Tuning a minibinder against a DUF86 protein

The target is a bacterial DUF86 domain-containing protein, or possibly one domain of it.

Target sequence: MSETHNEARYCRRHIQDMIDYCQKVLSNTEGLDHEAFSTDTLVYDATLRNLELIGEAAIHIPGDLRDAHPEIYWRRFIATRNRLVHGYWGIDDDVIWDVIRTDVPRLLPELRNLLNEVNKESG

Its site combines a helical surface, including R75, R81, N82 and R83, with a loop bearing H86, Y88 and W89. The 89-residue minibinder faces it mainly with its second and third helices.

Starting binder: MNVEELLEKIRAKMAEAEANGKEKVYEVLKALHEIIQEAGSLEDAAYNVQEFYEGIRKHVAKIEASEEELEVVRVGGEILEELVEIVNQ

Predicted complex (target, then binder):
């Protein structure tokens, strides 16, 4: 198994993880408004964890691959993860809600396109 | 100055904060170090530090800030400014 094959497999794993976490964010927040999200402790905590995991997986995508795909808002999700990991200083519920309602829905189809592209290159 | 020299400067500030019992300053410095170190480029590092610093500023504006919390704002601002200068070289 070549190093190139292992690197593609590593990238695919993280891209798939991001897709899975996006789906959980969308599923868990479906039908909620901002107030309902902010007051449902279980949904709130689960969603923040999934947002953190999206950004964590994005960090592990190679920088040159991220640079080749500027349509994906890598920086936004990594910055969100940084806010969540350092909670006392970083958590802003309005920013979190905007990420959920605007950025996650846009990210999901873009990640699927990227995964397809990575699969073709490794084949 | 380059980014590795900035990271060394941050580590020195972390050691000073720890020695003086400034836990909030230490935590912010550690966060900034991690954000810069994990970034894939200088531009990404600057963006991520700026976003984090805006969060600090917003939080501090909502409270009656302690001396240490005001120091967090000063130190965070200094590191952001230095990082932006590195990017603009």
């Amino acid at each position: 198994m070549s190093e190139t094959h292992n690197e593609a497999r590593y990238c695919r794993r993280h891209i798939q993880d991001m897709i899975d976490y996006c789906q959980k964010v969308l599923s868990n927040t479906e039908g909620l408004d901002h107030e309902a999200f902010s007051t449902d402790t279980l949904v709130y905590d689960a969603t923040l964890r999934n947002l953190e995991l999206i950004g964590e997986a994005a960090i592990h995508i190679p920088g040159d691959l991220r640079d080749a795909h500027p349509e994906i808002y890598w920086r936004r999700f990594i910055a969100t993860r940084n806010r969540l990991v350092h909670g006392y200083w970083g958590i802003d519920d309005d920013v979190i809600w905007d990420v959920i309602r605007t950025d996650v829905p846009r990210l999901l189809p873009e990640l699927r396109n990227l995964l397809n592209e990575v699969n073709k290159e490794s084949g | 100055m380059n980014v590795e020299e900035l990271l060394e400067k941050i580590r020195a500030k972390m050691a000073e904060a720890e020695a003086n019992g400034k836990e909030k300053v230490y935590e912010v410095l550690k966060a900034l170090h991690e954000i810069i170190q994990e970034a894939g480029s200088l531009e990404d590092a600057a963006y991520n530090v700026q976003e984090f610093y805006e969060g600090i500023r917003k939080h501090v504006a909502k409270i009656e800030a302690s001396e240490e919390e005001l120091e967090v704002v000063r130190v965070g601002g200094e590191i952001l400014e230095e990082l932006v200068e590195i990017v603009n070289q």

All structures and outcomes here are computed, and none is confirmed by experiment. Each step makes one swap in the binder and is compared with the parent sequence, the best design up to that point.

Q: What does swapping E to D at position 34 do?

A: The swap is predicted to be tolerated, with no real change, and the parent sequence stays. Either acid, on the second helix, only grazes target H86, so shortening it probably costs little here.

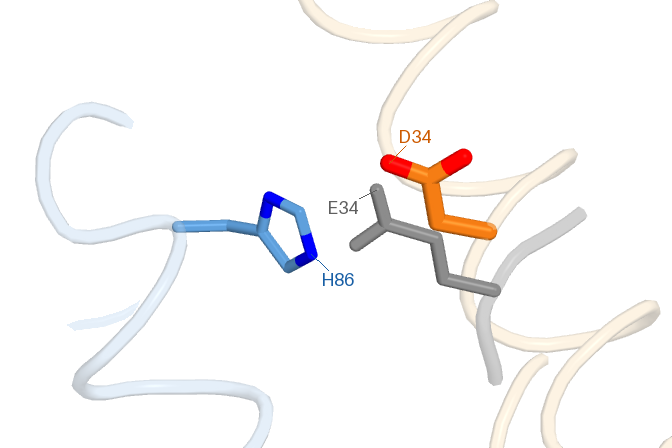
E to D at position 34 near target H86, with the old side chain gray, the new one orange and target residues blue. Each close-up shows one of several predicted models, with close polar atoms joined by dashes; the description keeps to bonds found in a majority of the models.

Q: What about E to K at position 38, on the same helix?

A: This is predicted to boost binding greatly, and K38 enters the parent sequence. The glutamate formed a salt bridge with target R81. The lysine bridges to target E56 instead, despite lying near the positive R81. Binder E34 now takes over the R81 bridge and also hydrogen-bonds to and rests against target H86. The gain plausibly comes from this whole rearrangement of charge pairs.

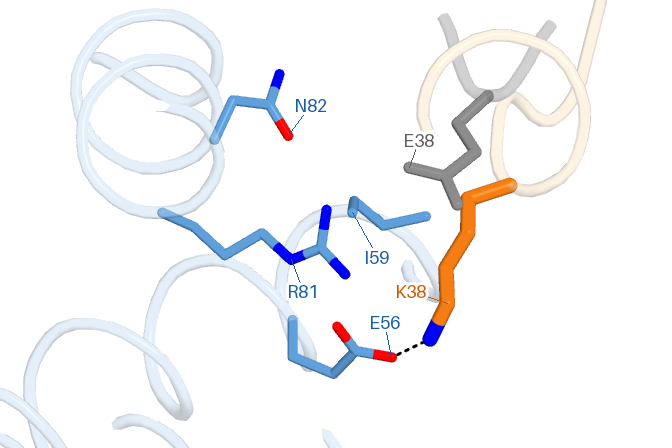
E to K at position 38, with target E56, I59, R81 and N82.

Q: How does K to H at position 38 fare?

A: It comes out behind in the prediction. Histidine touches target I59 but, being shorter and mostly uncharged, makes no bridge to target E56. Binder E34 and I35 also lose their packing against target H86.

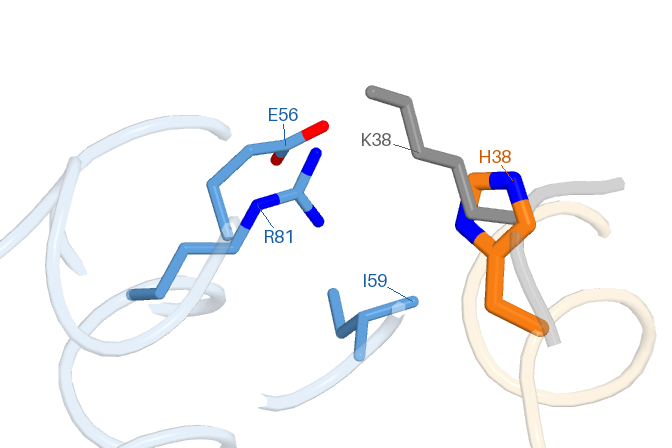
K to H at position 38, with target E56, I59 and R81.

Q: What follows from E to T at position 34?

A: The swap is predicted to be severely damaging, and the complex cannot be modelled reliably. Short, neutral threonine is unlikely to replace the glutamate's links to target R81 and H86.

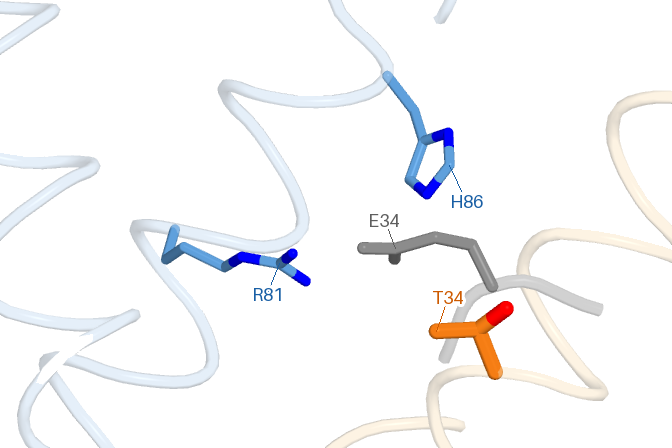
E to T at position 34, with target R81 and H86.

Q: What happens with D to Q at position 44, on the third helix?

A: It comes out far behind in the prediction, with no trustworthy placement of the binder. The aspartate forms salt bridges with target R66 and R75, which neutral glutamine cannot do, so the charge probably matters.

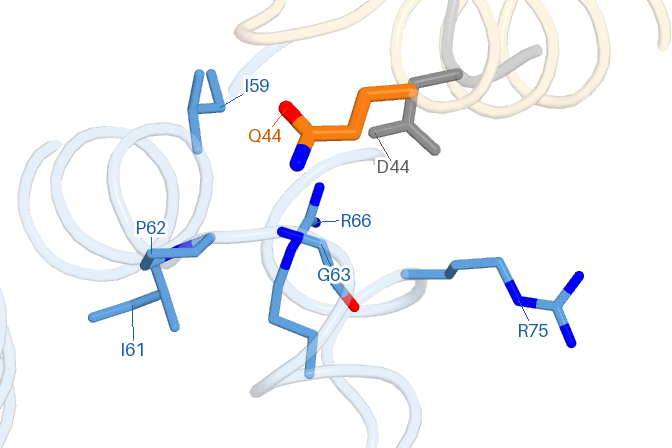
D to Q at position 44, with target residues including I59, R66 and R75.

Q: How does E to R at position 34 turn out?

A: Arginine is predicted to diminish binding sharply, and the binder's position becomes uncertain. A positive side chain replaces the partner of target R81, likely turning attraction into repulsion.

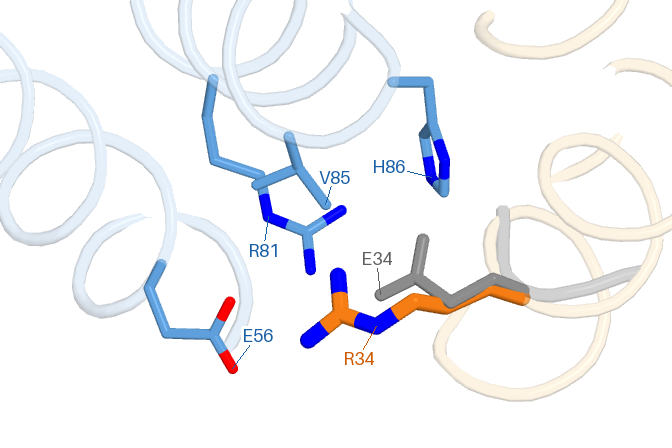
E to R at position 34, overlaid on the parent sequence's pose, with target E56, R81, V85 and H86.

Q: And E to Q at position 34?

A: This is predicted to be very damaging, leaving no dependable model of the complex. Glutamine keeps the glutamate's length and can still hydrogen-bond, which points to the negative charge facing target R81 as the missing feature.

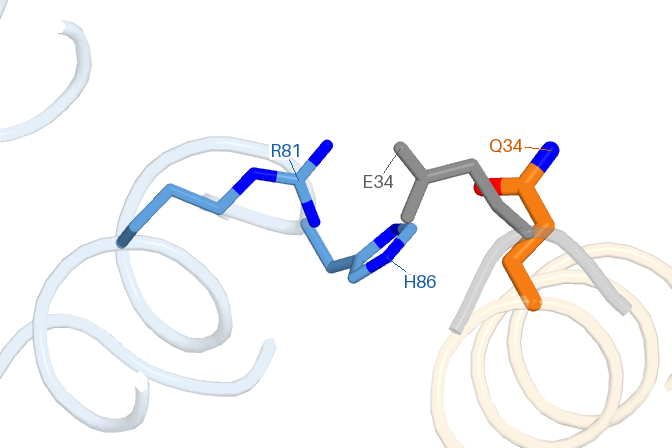
E to Q at position 34, with target R81 and H86.

Q: What does K to L at position 24, on the second helix, bring?

A: Leucine comes out behind in the prediction. Both side chains lie against target Y88 and W89. Elsewhere, binder E51 gains a backbone hydrogen bond with target R83, while binder I35 loses touch with target H86. These contacts do not clearly explain the decline.

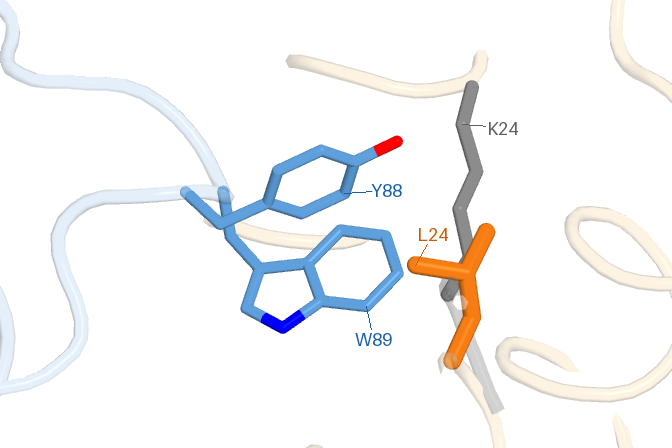
K to L at position 24, with target Y88 and W89.

Q: What is the effect of E to K at position 34?

A: A steep loss of binding is predicted, and no convincing arrangement emerges. Like arginine, lysine would present a positive charge to target R81 in place of the salt bridge.

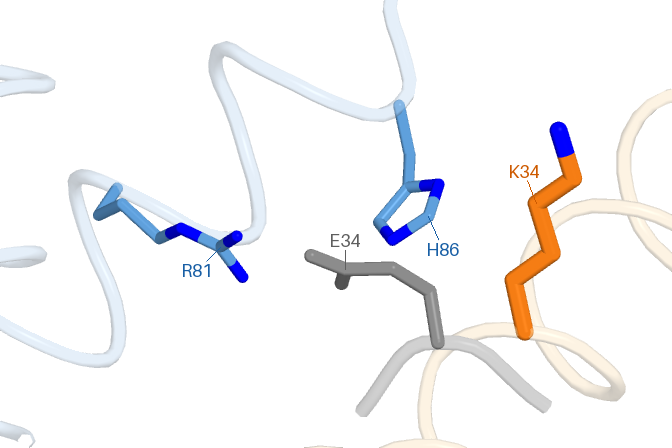
E to K at position 34, with target R81 and H86.

Q: How about Y to D at position 47, on the third helix?

A: The swap is predicted to be tolerated, about level with the parent sequence, and is not kept. Aspartate preserves the tyrosine's contact with target R75 and adds a salt bridge to it, but binder D44 loses its own bridge to that arginine. One pairing seems simply to replace the other.

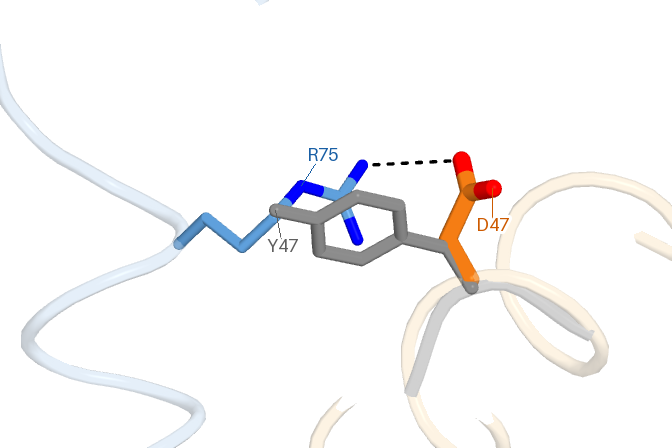
Y to D at position 47, with target R75.

Q: What comes of K to Q at position 38?

A: Glutamine is predicted to diminish binding. Like histidine, it meets target I59 without bridging to target E56, and binder E34 and I35 again lose packing against target H86. Together, these swaps suggest that the lysine's charge is worth its closeness to target R81.

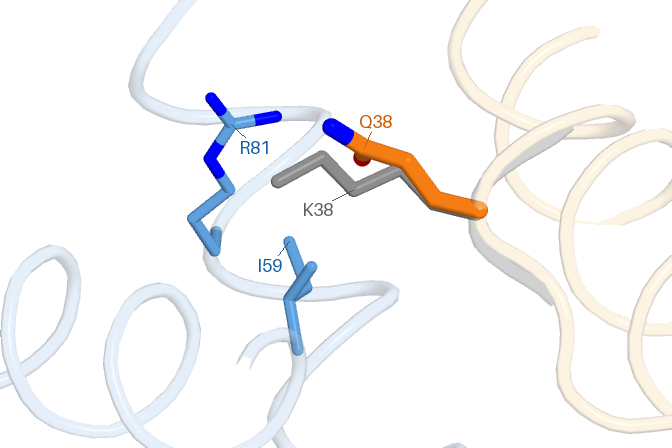
K to Q at position 38, with the old binder overlaid on the new pose, showing target I59 and R81.

Q: Where does E to A at position 34 land?

A: It comes out well behind in the prediction, by a wide margin and without a reliable binding geometry. A methyl group offers neither the salt bridge to target R81 nor the hydrogen bond to target H86. Position 34 appears to need its acid once binder K38 is present.

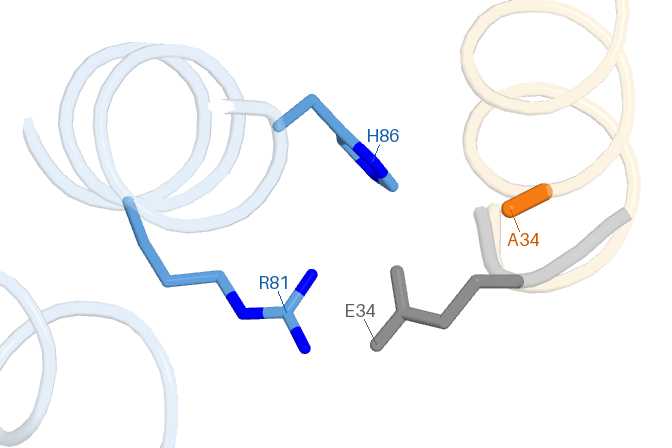
E to A at position 34, with target R81 and H86.

Q: What does E to Y at position 51, on the third helix, do?

A: The swap is predicted to be highly damaging. Glutamate sits against target A79 and forms a salt bridge with target R83. Tyrosine touches both and hydrogen-bonds to target R76, but these contacts apparently cannot make up for the lost charge pair.

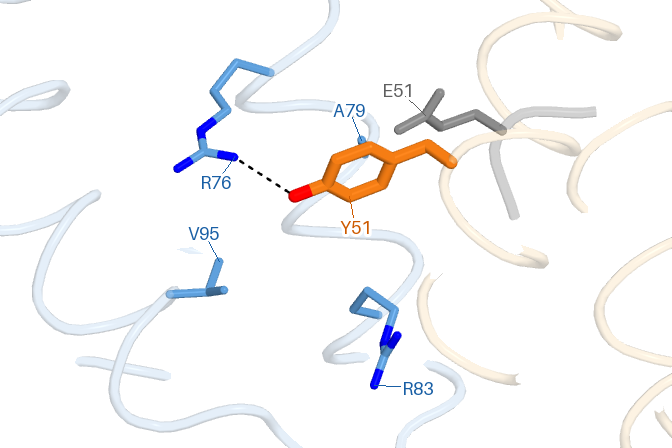
E to Y at position 51, with target R76, A79, R83 and V95.

Q: How does the neighbouring swap, F to M at position 52, fare?

A: Methionine comes out behind in the prediction. The phenylalanine lies against target N82 and H86, whereas methionine meets target R83 and H86, and binder I35 loses its H86 contact. A rigid ring may fill this space better than a flexible chain.

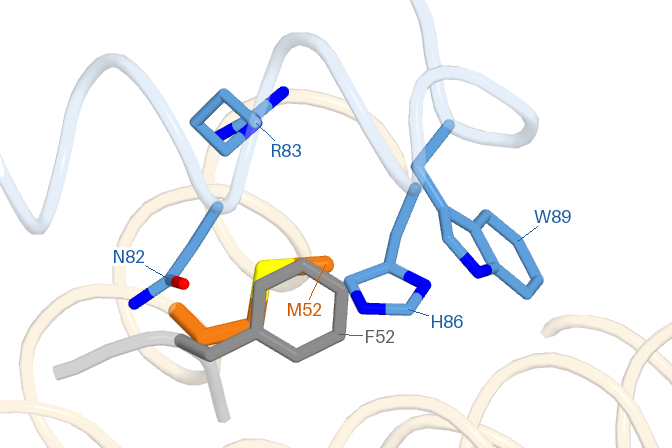
F to M at position 52, with target N82, R83, H86 and W89.

Q: What happens with A to K at position 31, on the second helix?

A: Lysine is predicted to diminish binding drastically, and the binder finds no well-defined placement. The alanine nestles against target H86, where a long side chain probably has too little room.

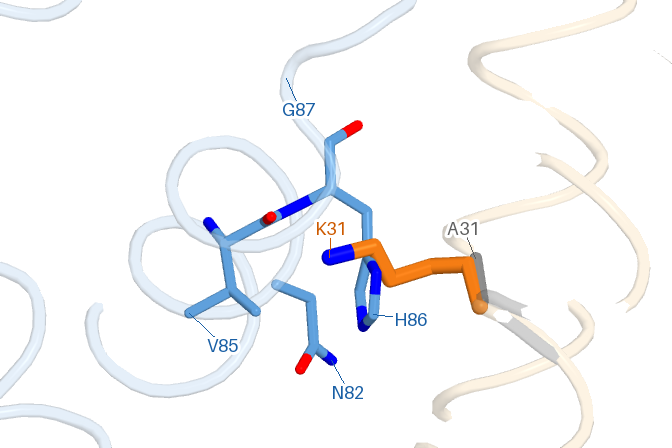
A to K at position 31, overlaid on the parent sequence's pose, with target N82, V85, H86 and G87.

Q: What about I to V at position 56, on the third helix?

A: The swap is predicted to be advantageous, and V56 joins K38 in the parent sequence. Both side chains rest against target W89. Valine, one carbon smaller, may fit the ring more comfortably, though the contacts do not show why it helps.

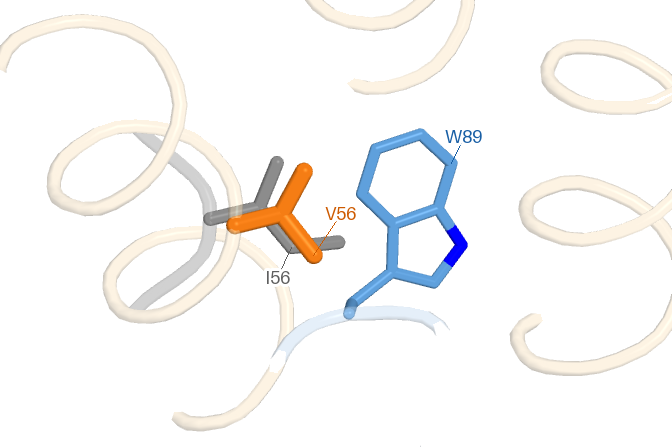
I to V at position 56, with target W89.

Q: How does N to Q at position 48, on the same helix, turn out?

A: Glutamine comes out ahead in the prediction and is carried forward. The asparagine only brushes target I78 and N82. Glutamine hydrogen-bonds to target N82 and to the backbone of target R75 and A79, while lying against target I78 and A79. Its extra methylene seems to bring the same amide within reach of these partners.

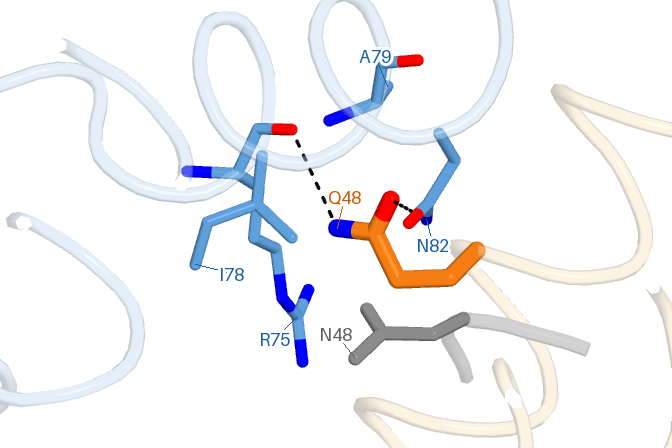
N to Q at position 48, with target R75, I78, A79 and N82.

Q: What follows from A to F at position 31?

A: This is predicted to be severely damaging. The ring keeps the alanine's contact with target H86 and adds target N82, while binder V60 and E69 gain contacts with the target loop. However, binder E34 loses its links to target R81 and H86. As with lysine, bulk seems to be the problem, here disrupting a valuable neighbour.

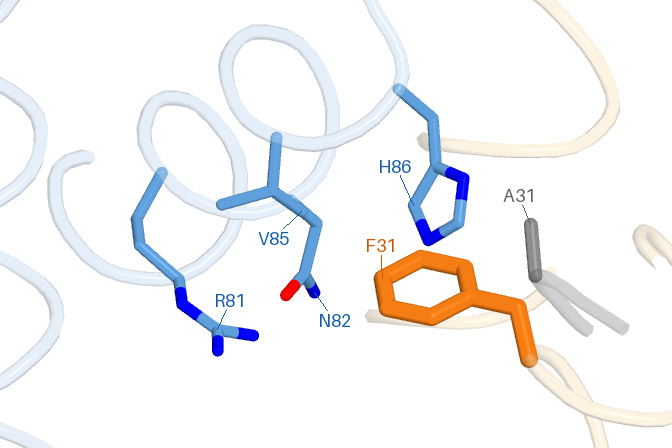
A to F at position 31, with target R81, N82, V85 and H86.

The best design overall carries E to K at position 38, I to V at position 56 and N to Q at position 48. It comes out far ahead of the start in the prediction, with a confidently modelled interface.

Final binder: MNVEELLEKIRAKMAEAEANGKEKVYEVLKALHEIIQKAGSLEDAAYQVQEFYEGVRKHVAKIEASEEELEVVRVGGEILEELVEIVNQ

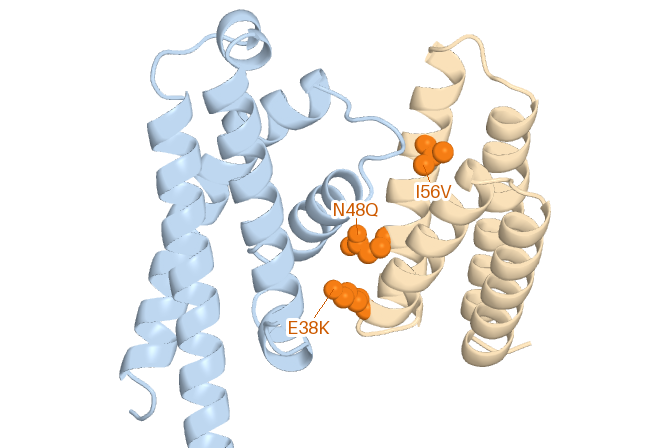
The whole final complex, with the target pale blue, the binder pale orange and the side chains that differ from the start as orange spheres.

The predictions favor matched charges across the target's helical surface: binder K38 opposite target E56, binder E34 opposite target R81 and H86, and binder D44 beside target R75. They also favor glutamate over tyrosine at binder position 51, although its bridge to target R83 is absent from the final model. Binder position 48 benefits from an amide long enough to reach target N82 and the nearby backbone.

Around the target's loop, the predictions favor a close fit: small A31 and aromatic F52 on the binder against target H86, compact binder V56 against target W89, and lysine over leucine at binder position 24. They argue against bulk at binder position 31, neutral or positive side chains at 34 alongside K38, and giving up the charge at 38, 44 or 51.